The target is a PD-(D/E)XK nuclease family protein from Sphingomonadales, possibly one domain of it, and the binder is a nanobody.

Target, numbered sequentially along the chain: MSESPTKYRLSKSKIAAFEHCPRRLWLQVHRRHVGQFDPETLARFQFGHQVGHKALLAHPDGIMVDALPDMQAAIDRTTQLLAMAKPRPIFEATFLHDNVLCRVDILEPDGEGGWRAIEVKASPRVKPYQLADIATQVWIMRSCGVTISQAVIRHLESAPDWRRPDIAVVRFQDADVTRSMRRQLARRPNVAADANVSIRGAEVFRDTGEHCHKPFACEFRRYCALAQRAPLLAVLDAAVAGVTH

Starting nanobody, also numbered sequentially rather than by an antibody scheme: QVQLQQSGGGLVQAGGSLRLSCAASGRTLSSFTYGWFRQAPGKEREFVGGIEWFSGRTTYADSVRGRFTISRDDAKATVYLQMNSLKPEDTAVYYCATNLDIDSSFFEEDFEIWGQGTQVTVSS

Predicted complex (target, then binder):
């Protein structure tokens, strides 16, 4: 077991993986190489990144926090931008709280000394899991002393043609989820604490089931089918990785 | 598991150009971020630049901005570092590294898979 603090760092996506399945989080941290993403999932990642980039165009005066090799430098840059006398939108604002890192898509001044947190999603409507996602971000930011007046999901106005997605015709709709995320917001400290314990402990095993496929396919579903009750031997780990190509 | 094979280093005169390659095995399907780092003798390893695989977004250290360009070839699962207007100060062992975490981070501590390194020597 590694004692390095950075090897066991969490993020918003890892908190989401934990809530999806505690074993999924553990595998992401300790045995990531046995995971397999379907080609359809990777295509959606690519489109999601394009959507995220396009959503920034609504904020031409925004400032990007570069992903520097020094996490503290990214956090410090974020602090400097938050303290500007004439605040501007911040892209990829970086925060760390209770070992959970987040990089916020868009943090927009509200005109009253506070900020709107805007999470961009490549879905045609707000989904329940997205409320937990933005709640994690708001919890981290407020814990770092940032006044967050609104939580917003910026999502697609309509479903794209998934056979031929065309970023040029993508349009957005903003949904204020400040109230609807409150239940999830209250849960964040306990979820984060449980996730932090989990990544430092032994693998948590679960029977395979419907949660391996819904709401979306888990990248470890094939591995877990072979290793439902115990880790496979190191030889089997190599064989599973080899089968994925 | 993803493995990184580096190539393209060597000796070049100041003002010259060189292209480094970093080929991933195990497919780009599981690699989300690539980074280039360098380490000169007696110095700490420093970040050169990086690329988010799926967006193509790049970032660069100030010391190389405008001279170095990172690109990718999806079909070959390969990341390139194009180095132009090379200076003797660019002499170092260059490493590519990849981050398998979907969070798309360029933080050095998040890179878990590293190439073996390739020497670049820039003579005056």
């Amino acid at each position: 077991m590694s004692e390095s603090p950075t090897k066991y760092r969490l993020s918003k996506s890892k908190i989401a993986a934990f809530e999806h399945c505690p074993r999924r989080l553990w595998l992401q941290v300790h045995r990531r190489h046995v995971g397999q993403f379907d080609p359809e999932t990777l295509a959606r990642f690519q489109f999601g990144h394009q959507v995220g980039h396009k959503a920034l165009l609504a904020h031409p005066d925004g400032i990007m926090v570069d992903a520097l090799p020094d996490m503290q430098a990214a956090i410090d840059r974020t602090t400097q931008l938050l303290a500007m006398a004439k605040p501007r939108p911040i892209f990829e604002a970086t925060f760390l709280h209770d070992n959970v890192l987040c990089r916020v898509d868009i943090l927009e001044p509200d005109g009253e000394g506070g900020w709107r947190a805007i999470e961009v999603k490549a879905s045609p409507r707000v989904k329940p899991y997205q409320l937990a996602d933005i709640a994690t971000q708001v919890w981290i930011m407020r814990s770092c002393g940032v006044t967050i007046s609104q939580a917003v999901i910026r999502h697609l106005e309509s479903a794209p043609d998934w056979r031929r997605p065309d970023i040029a015709v993508v349009r957005f709709q903003d949904a204020d989820v400040t109230r609807s995320m409150r239940r999830q917001l209250a849960r964040r400290p306990n979820v984060a604490a449980d996730a932090n314990v989990s990544i430092r402990g032994a693998e948590v095993f679960r029977d395979t089931g419907e949660h391996c496929h819904k709401p979306f396919a888990c990248e470890f579903r094939r591995y877990c089918a072979l290793a439902q009750r115990a880790p496979l031997l190191a030889v089997l780990d190599a064989a599973v990785a080899g089968v994925t190509h | 598991q993803v493995q990184l094979q580096q190539s393209g280093g060597g000796l070049v005169q100041a003002g010259g150009s060189l292209r480094l390659s970093c080929a991933a095995s195990g497919r780009t399907l599981s690699s989300f971020t690539y980074g280039w780092f360098r380490q000169a003798p007696g110095k700490e390893r420093e970040f050169v630049g990086g690329i988010e695989w799926f967006s193509g977004r790049t970032t660069y250290a100030d010391s190389v901005r405008g001279r170095f360009t990172i690109s990718r070839d999806d079909a070959k699962a390969t990341v390139y570092l194009q180095m132009n207007s090379l200076k003797p100060e660019d002499t170092a062992v260059y490493y590519c590294a990849t981050n398998l975490d979907i969070d798309s981070s360029f933080f050095e501590e998040d890179f878990e898979i590293w190439g073996q390194g390739t020497q670049v020597t820039v003579s005056s």

Every structure and every binding outcome discussed here was computed, and none was measured.

## Variant 1: L29W/F107Y

Applied to the starting design, the paired replacement L29W/F107Y was predicted to disfavor binding, and by a large margin. In the starting design, L29 in CDR1 rested against the target's L42. F107 in CDR3 did much more, filling a mostly greasy patch made by the target's L68, P69, D70, M71, A74 and L101. The variant had no reliable modelled pose, so its new contacts can't be read. One plausible reason is that tyrosine brought a polar hydroxyl to a patch that suited plain phenylalanine, but the bulkier W29 may have contributed too. The starting design remained the best design so far.

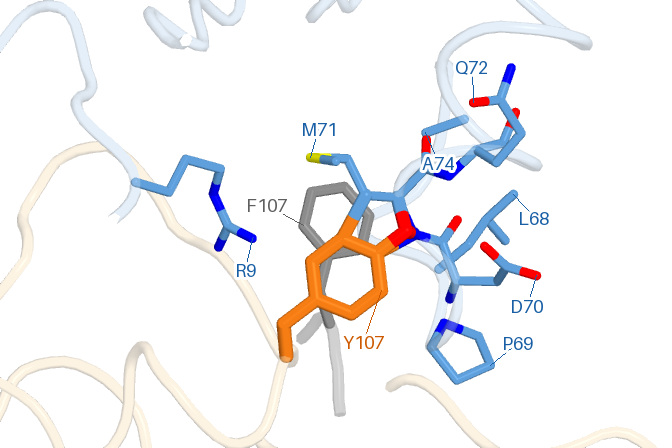
Close-up of F107Y, with the old side chain in gray, the new one in orange and the target's R9, L68, P69, D70, M71, Q72 and A74 in blue. Throughout, dashed lines are the polar contacts of just the one model drawn; the description keeps to bonds found in a majority of the models.

## Variant 2: I102W/S104Y

Put simply, I102W/S104Y was predicted to make this binder stick to the target less tightly. Both positions are in CDR3. I102 had been pressed against the target's F45, while S104 only grazed H49. Each replacement put a large aromatic ring where a smaller side chain had been, and the model could not place the result dependably. Crowding is a reasonable guess, though the pair doesn't show which ring mattered more. The starting design was kept.

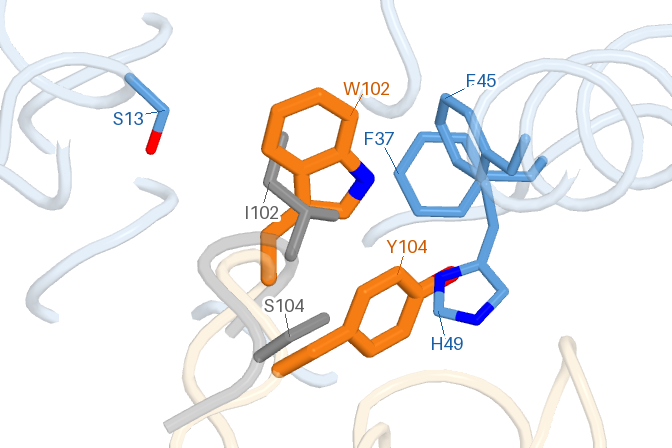
Close-up of I102W and S104Y with the target's S13, F37, F45 and H49.

## Variant 3: D103V/F107L

Mutant D103V/F107L: target binding was predicted to be greatly diminished. In the best design so far, D103 in CDR3 hydrogen-bonded to the target's S11 and S13 and formed a salt bridge with K14. F107 covered the same greasy patch as before. Valine has neither the charge nor the hydrogen-bonding groups to replace aspartate, and leucine is greasy but lacks the aromatic ring. Either loss could have hurt. With no trustworthy pose for the variant, the two can't be separated. The starting design still stood.

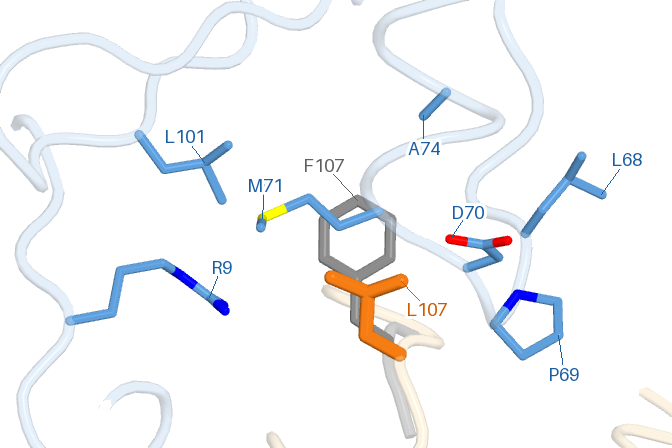
Close-up of F107L, the variant laid onto the earlier design's pose, with the target's R9, L68, P69, D70, M71, A74 and L101.

## Variant 4: L29S/F106L

Applied to the best design so far, L29S/F106L was predicted to favor binding. The contacts don't make the reason obvious. In CDR1, S29 kept only a marginal touch on the target's L42, where L29 had rested firmly. In CDR3, L106 likewise made a weaker contact with A67 than F106 had. Elsewhere, the binder's R57 gained contact with the target's M64, but F47 lost P69 and E109 lost its salt bridge with R9. The direct contacts mostly shrank, so the gain is best left unexplained. Both replacements were carried forward into the new best design.

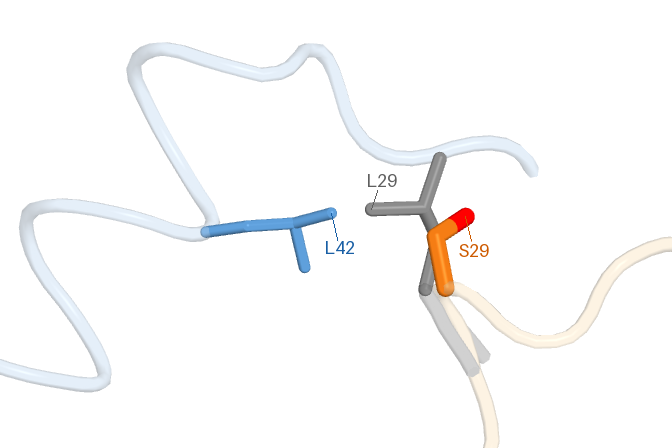
Close-up of L29S with the target's L42.

## Variant 5: F54L/E108R

Put simply, F54L/E108R was predicted to make this binder stick to the target more tightly. In CDR2, F54 had covered the target's L42, F45, Q46 and H49. The smaller L54 kept all of these except L42, which the binder's F32 then picked up. In CDR3, E108 had only brushed P69, whereas R108 formed a backbone-to-backbone hydrogen bond with it. That bond doesn't depend on arginine's charge. The binder's R57 also gained a salt bridge with the target's E92, an attraction between opposite charges that may have helped. Neither replacement can be credited alone, and both were carried forward.

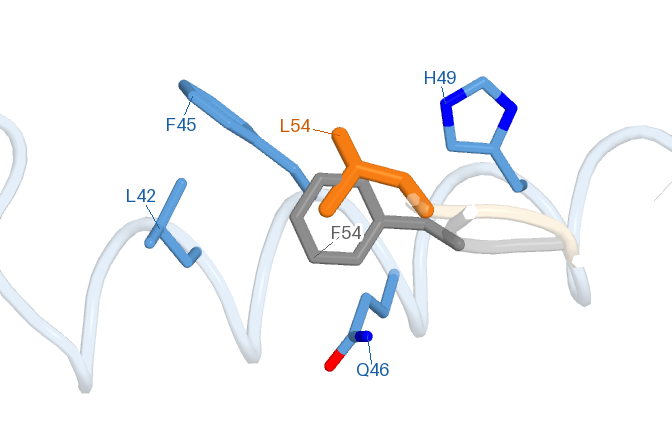
Close-up of F54L with the target's L42, F45, Q46 and H49.

## Variant 6: F107Y/D110S

Mutant F107Y/D110S: target binding was predicted to be greatly diminished. Y107 kept most of the greasy contacts in this model and even gained a hydrogen bond to the target's T94, but it lost contact with R103. Nearby in CDR3, D110 had formed a salt bridge with the target's R9, and S110 made no lasting contact. Serine is uncharged, so losing that attraction is a likely part of the cost. The whole pose also shifted, and the binder's R27 lost its hydrogen bond to the backbone of H33. Neither replacement was kept.

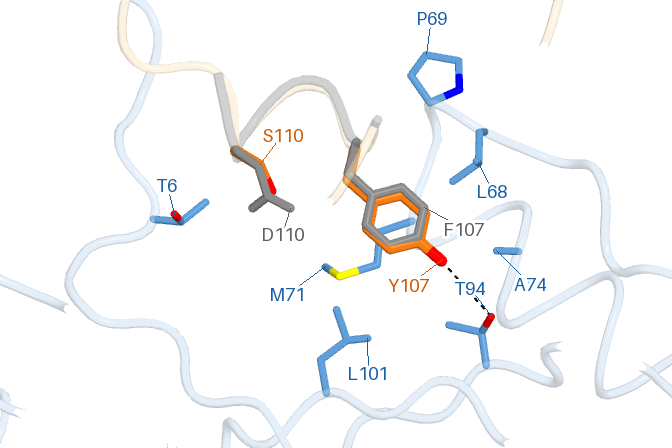
Close-up of F107Y and D110S with the target's T6, L68, P69, M71, A74, T94 and L101.

## Variant 7: I102F/F107S

Applied to the best design so far, I102F/F107S was predicted to disfavor binding strongly. I102 had been lying against two target phenylalanines, F37 and F45, and F107 still covered its broad patch from L68 to R103. Serine is small and polar, so it could not have covered that patch as phenylalanine did, which probably explains much of the drop. F102 may have added to it, but the model gave no dependable pose from which to judge. The best design so far was unchanged.

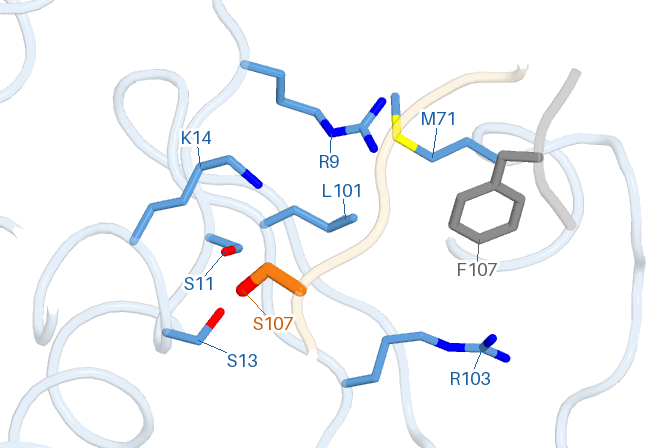
Close-up of F107S, the variant laid onto the earlier design's pose, with the target's R9, S11, S13, K14, M71, L101 and R103.

## Variant 8: L100Y/I102V

Put simply, L100Y/I102V was predicted to make this binder stick to the target less tightly. At the start of CDR3, Y100 touched the same target residues as L100 had, R32 and H33. V102 kept F45 but lost F37, as might be expected from a slightly shorter side chain. Two polar contacts also disappeared: R27 with the backbone of H33, and the salt bridge between the binder's E109 and the target's R9. The smaller greasy contact at 102 is a reasonable partial explanation, but L100Y was not tested separately. Neither replacement was kept.

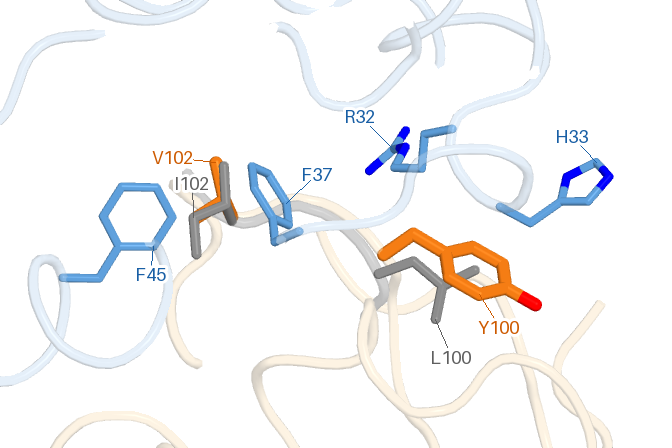
Close-up of I102V and L100Y with the target's R32, H33, F37 and F45.

## Variant 9: R57D/L106M

Mutant R57D/L106M: target binding was predicted to be diminished. In CDR2, R57 had paired with the target's E92. Aspartate carries the opposite charge, so it could not keep that salt bridge, and D57 hydrogen-bonded to the target's H53 instead. In CDR3, M106 rested on L68 just as L106 had. The lost charge pairing is therefore the more visible change, though L106M can't be cleared. The best design so far kept R57 and L106.

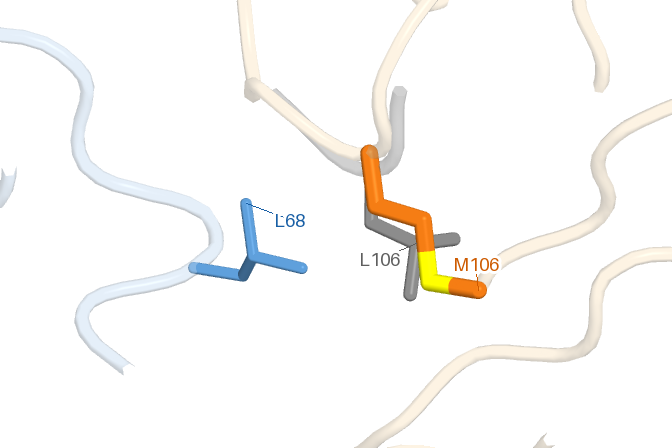
Close-up of L106M with the target's L68.

## Variant 10: S31V/W53F

Applied to the best design so far, S31V/W53F was predicted to favor binding. Neither S31 in CDR1 nor W53 in CDR2 had held a steady contact with the target. V31 made none either, and F53 only skimmed Q46. The contacts don't explain the improvement, and the pair doesn't show which replacement mattered. Both were carried forward.

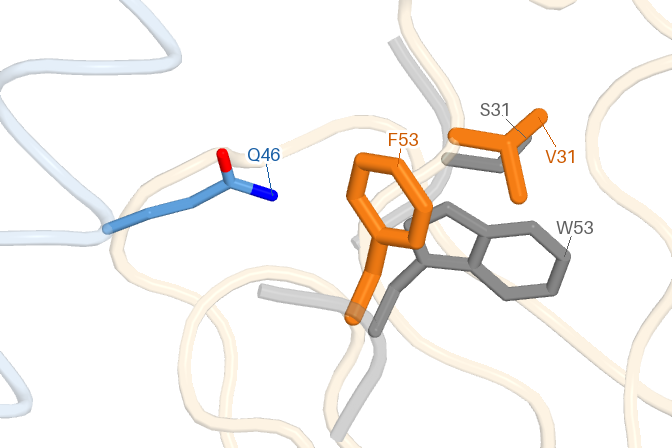
Close-up of W53F and S31V with the target's Q46.

## Variant 11: S30L/E52G

Put simply, S30L/E52G was predicted to make this binder stick to the target less tightly. In CDR1, S30 had hydrogen-bonded to the backbone of the target's G35. Leucine's side chain can't do that, and L30 leaned on H33 instead. In CDR2, E52 had made only a slight contact with L68, and G52 made none. The binder also lost the R57 to E92 salt bridge and the D103 to S11 hydrogen bond, which outweighed, it seems, a few new contacts elsewhere. Neither replacement was kept.

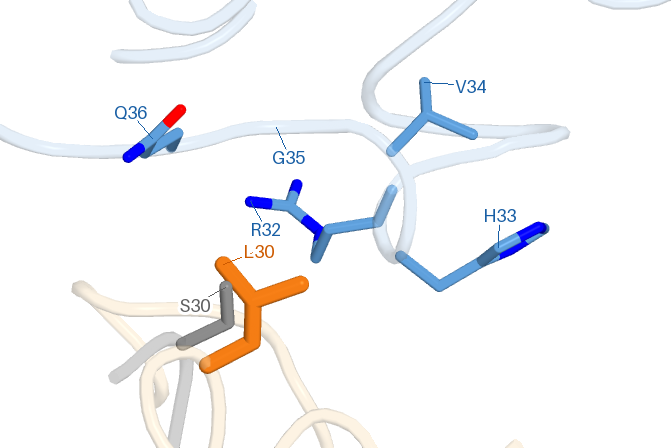
Close-up of S30L with the target's R32, H33, V34, G35 and Q36.

## Variant 12: S29R/E112Y

Mutant S29R/E112Y: target binding was predicted to be diminished. S29 had no steady contact with the target, and R29 found none. At the end of CDR3, E112 had formed a salt bridge with the target's R32, while the uncharged Y112 merely grazed V29. Losing that charge pairing may have hurt, although the binder's D101 picked up a salt bridge with R32. The pose shifted too, and F32 lost its contacts with F37 and L42. The best design so far stayed in place.

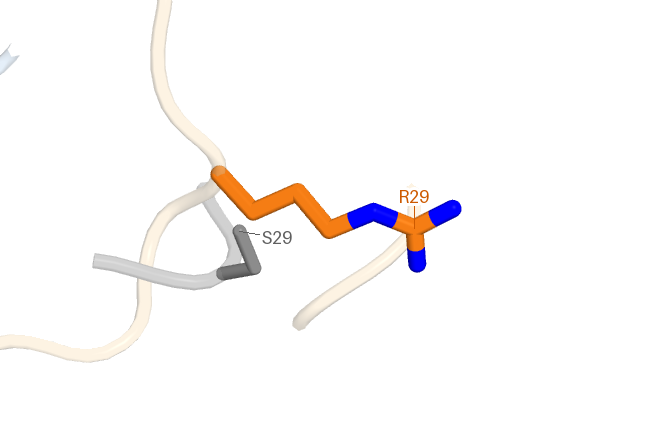
Close-up of S29R, with no target residue close enough to be drawn.

## Variant 13: N99T/S104G

Applied to the best design so far, N99T/S104G was predicted to be about binding-neutral. Both positions are in CDR3, and neither touched the target steadily before or after the replacements. With no contact to lose, a flat result is unsurprising. The variant offered no gain, so N99 and S104 were retained.

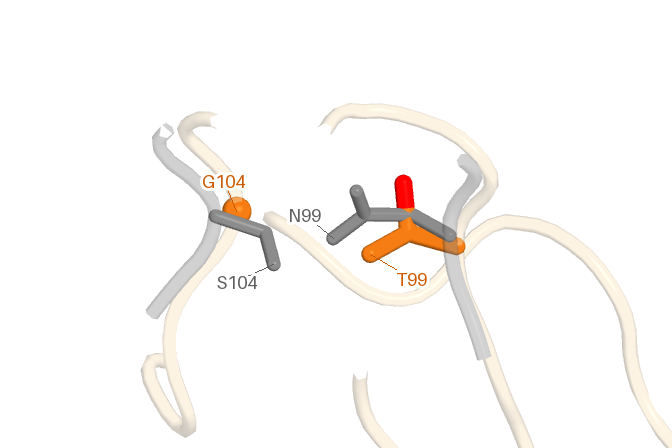
Close-up of N99T and S104G, with no target residue close enough to be drawn.

## Variant 14: S30F/D101Y

Put simply, S30F/D101Y was predicted to make this binder stick to the target less tightly. F30 spread over the target's R32, H33, G35 and F37, but the serine's hydrogen bond to the backbone of G35 was gone. In CDR3, D101 had paired with K14 and rested on R32. Y101 still touched both residues but, being uncharged, gave up the salt bridge. More aromatic contact apparently did not make up for the lost polar ones. Neither replacement was kept.

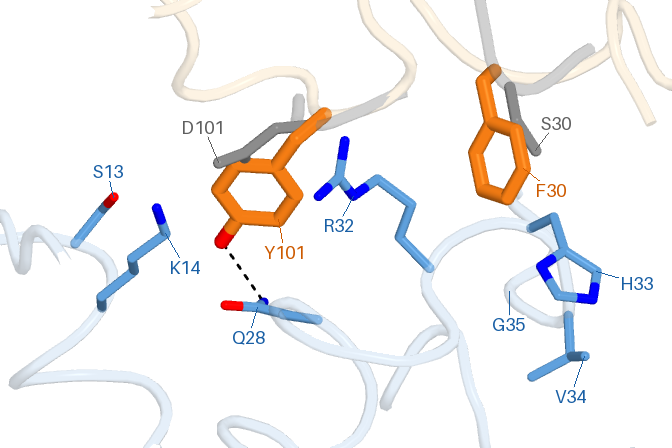
Close-up of S30F and D101Y with the target's S13, K14, Q28, R32, H33, V34 and G35.

## The overall best, and what this target wants

The best design overall was the one reached with S31V/W53F, which also carries L29S, F106L, F54L and E108R. It was predicted to bind far better than the starting design.

Best design: QVQLQQSGGGLVQAGGSLRLSCAASGRTSSVFTYGWFRQAPGKEREFVGGIEFLSGRTTYADSVRGRFTISRDDAKATVYLQMNSLKPEDTAVYYCATNLDIDSSLFREDFEIWGQGTQVTVSS

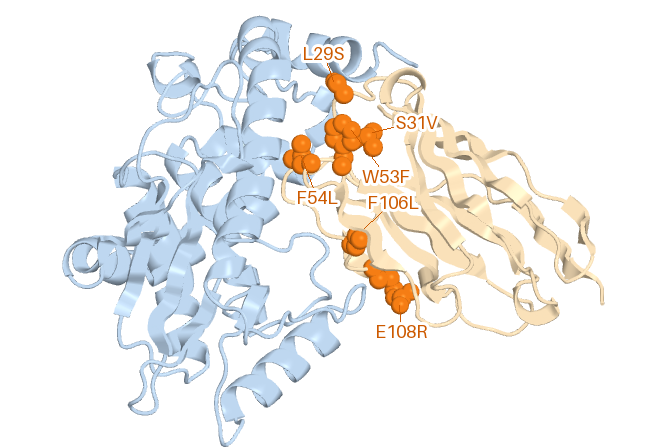
The whole final complex, with the target in pale blue, the binder in pale orange and the side chains that differ from the start as orange spheres.

The predictions favor phenylalanine at 107, set against the target's L68, P69, M71, A74 and L101. Tyrosine (twice), leucine and serine there all came with large predicted losses, though always beside a second replacement. Position 102 favors isoleucine against F37 and F45: tryptophan, phenylalanine and valine all appeared in weaker variants, again never alone.

The target's R9, K14 and R32 favor acidic partners, supplied by the binder's D101, D103, E109, D110 and E112. Every variant that neutralized one of these was predicted to be worse, so they are best left charged; E109 itself was never replaced. R57 suits E92, and reversing its charge is best avoided. At 30, a small serine that reaches the backbone of G35 looks preferable to leucine or phenylalanine.

Leucine at 54 and 106, and arginine at 108, belong to the best design, but their separate contributions are unknown. The same is true of S29, V31 and F53, which have little or no contact with the target. Positions 99 and 104 appear tolerant of small changes, whereas a bulky tyrosine at 104 came with a loss it may or may not have caused.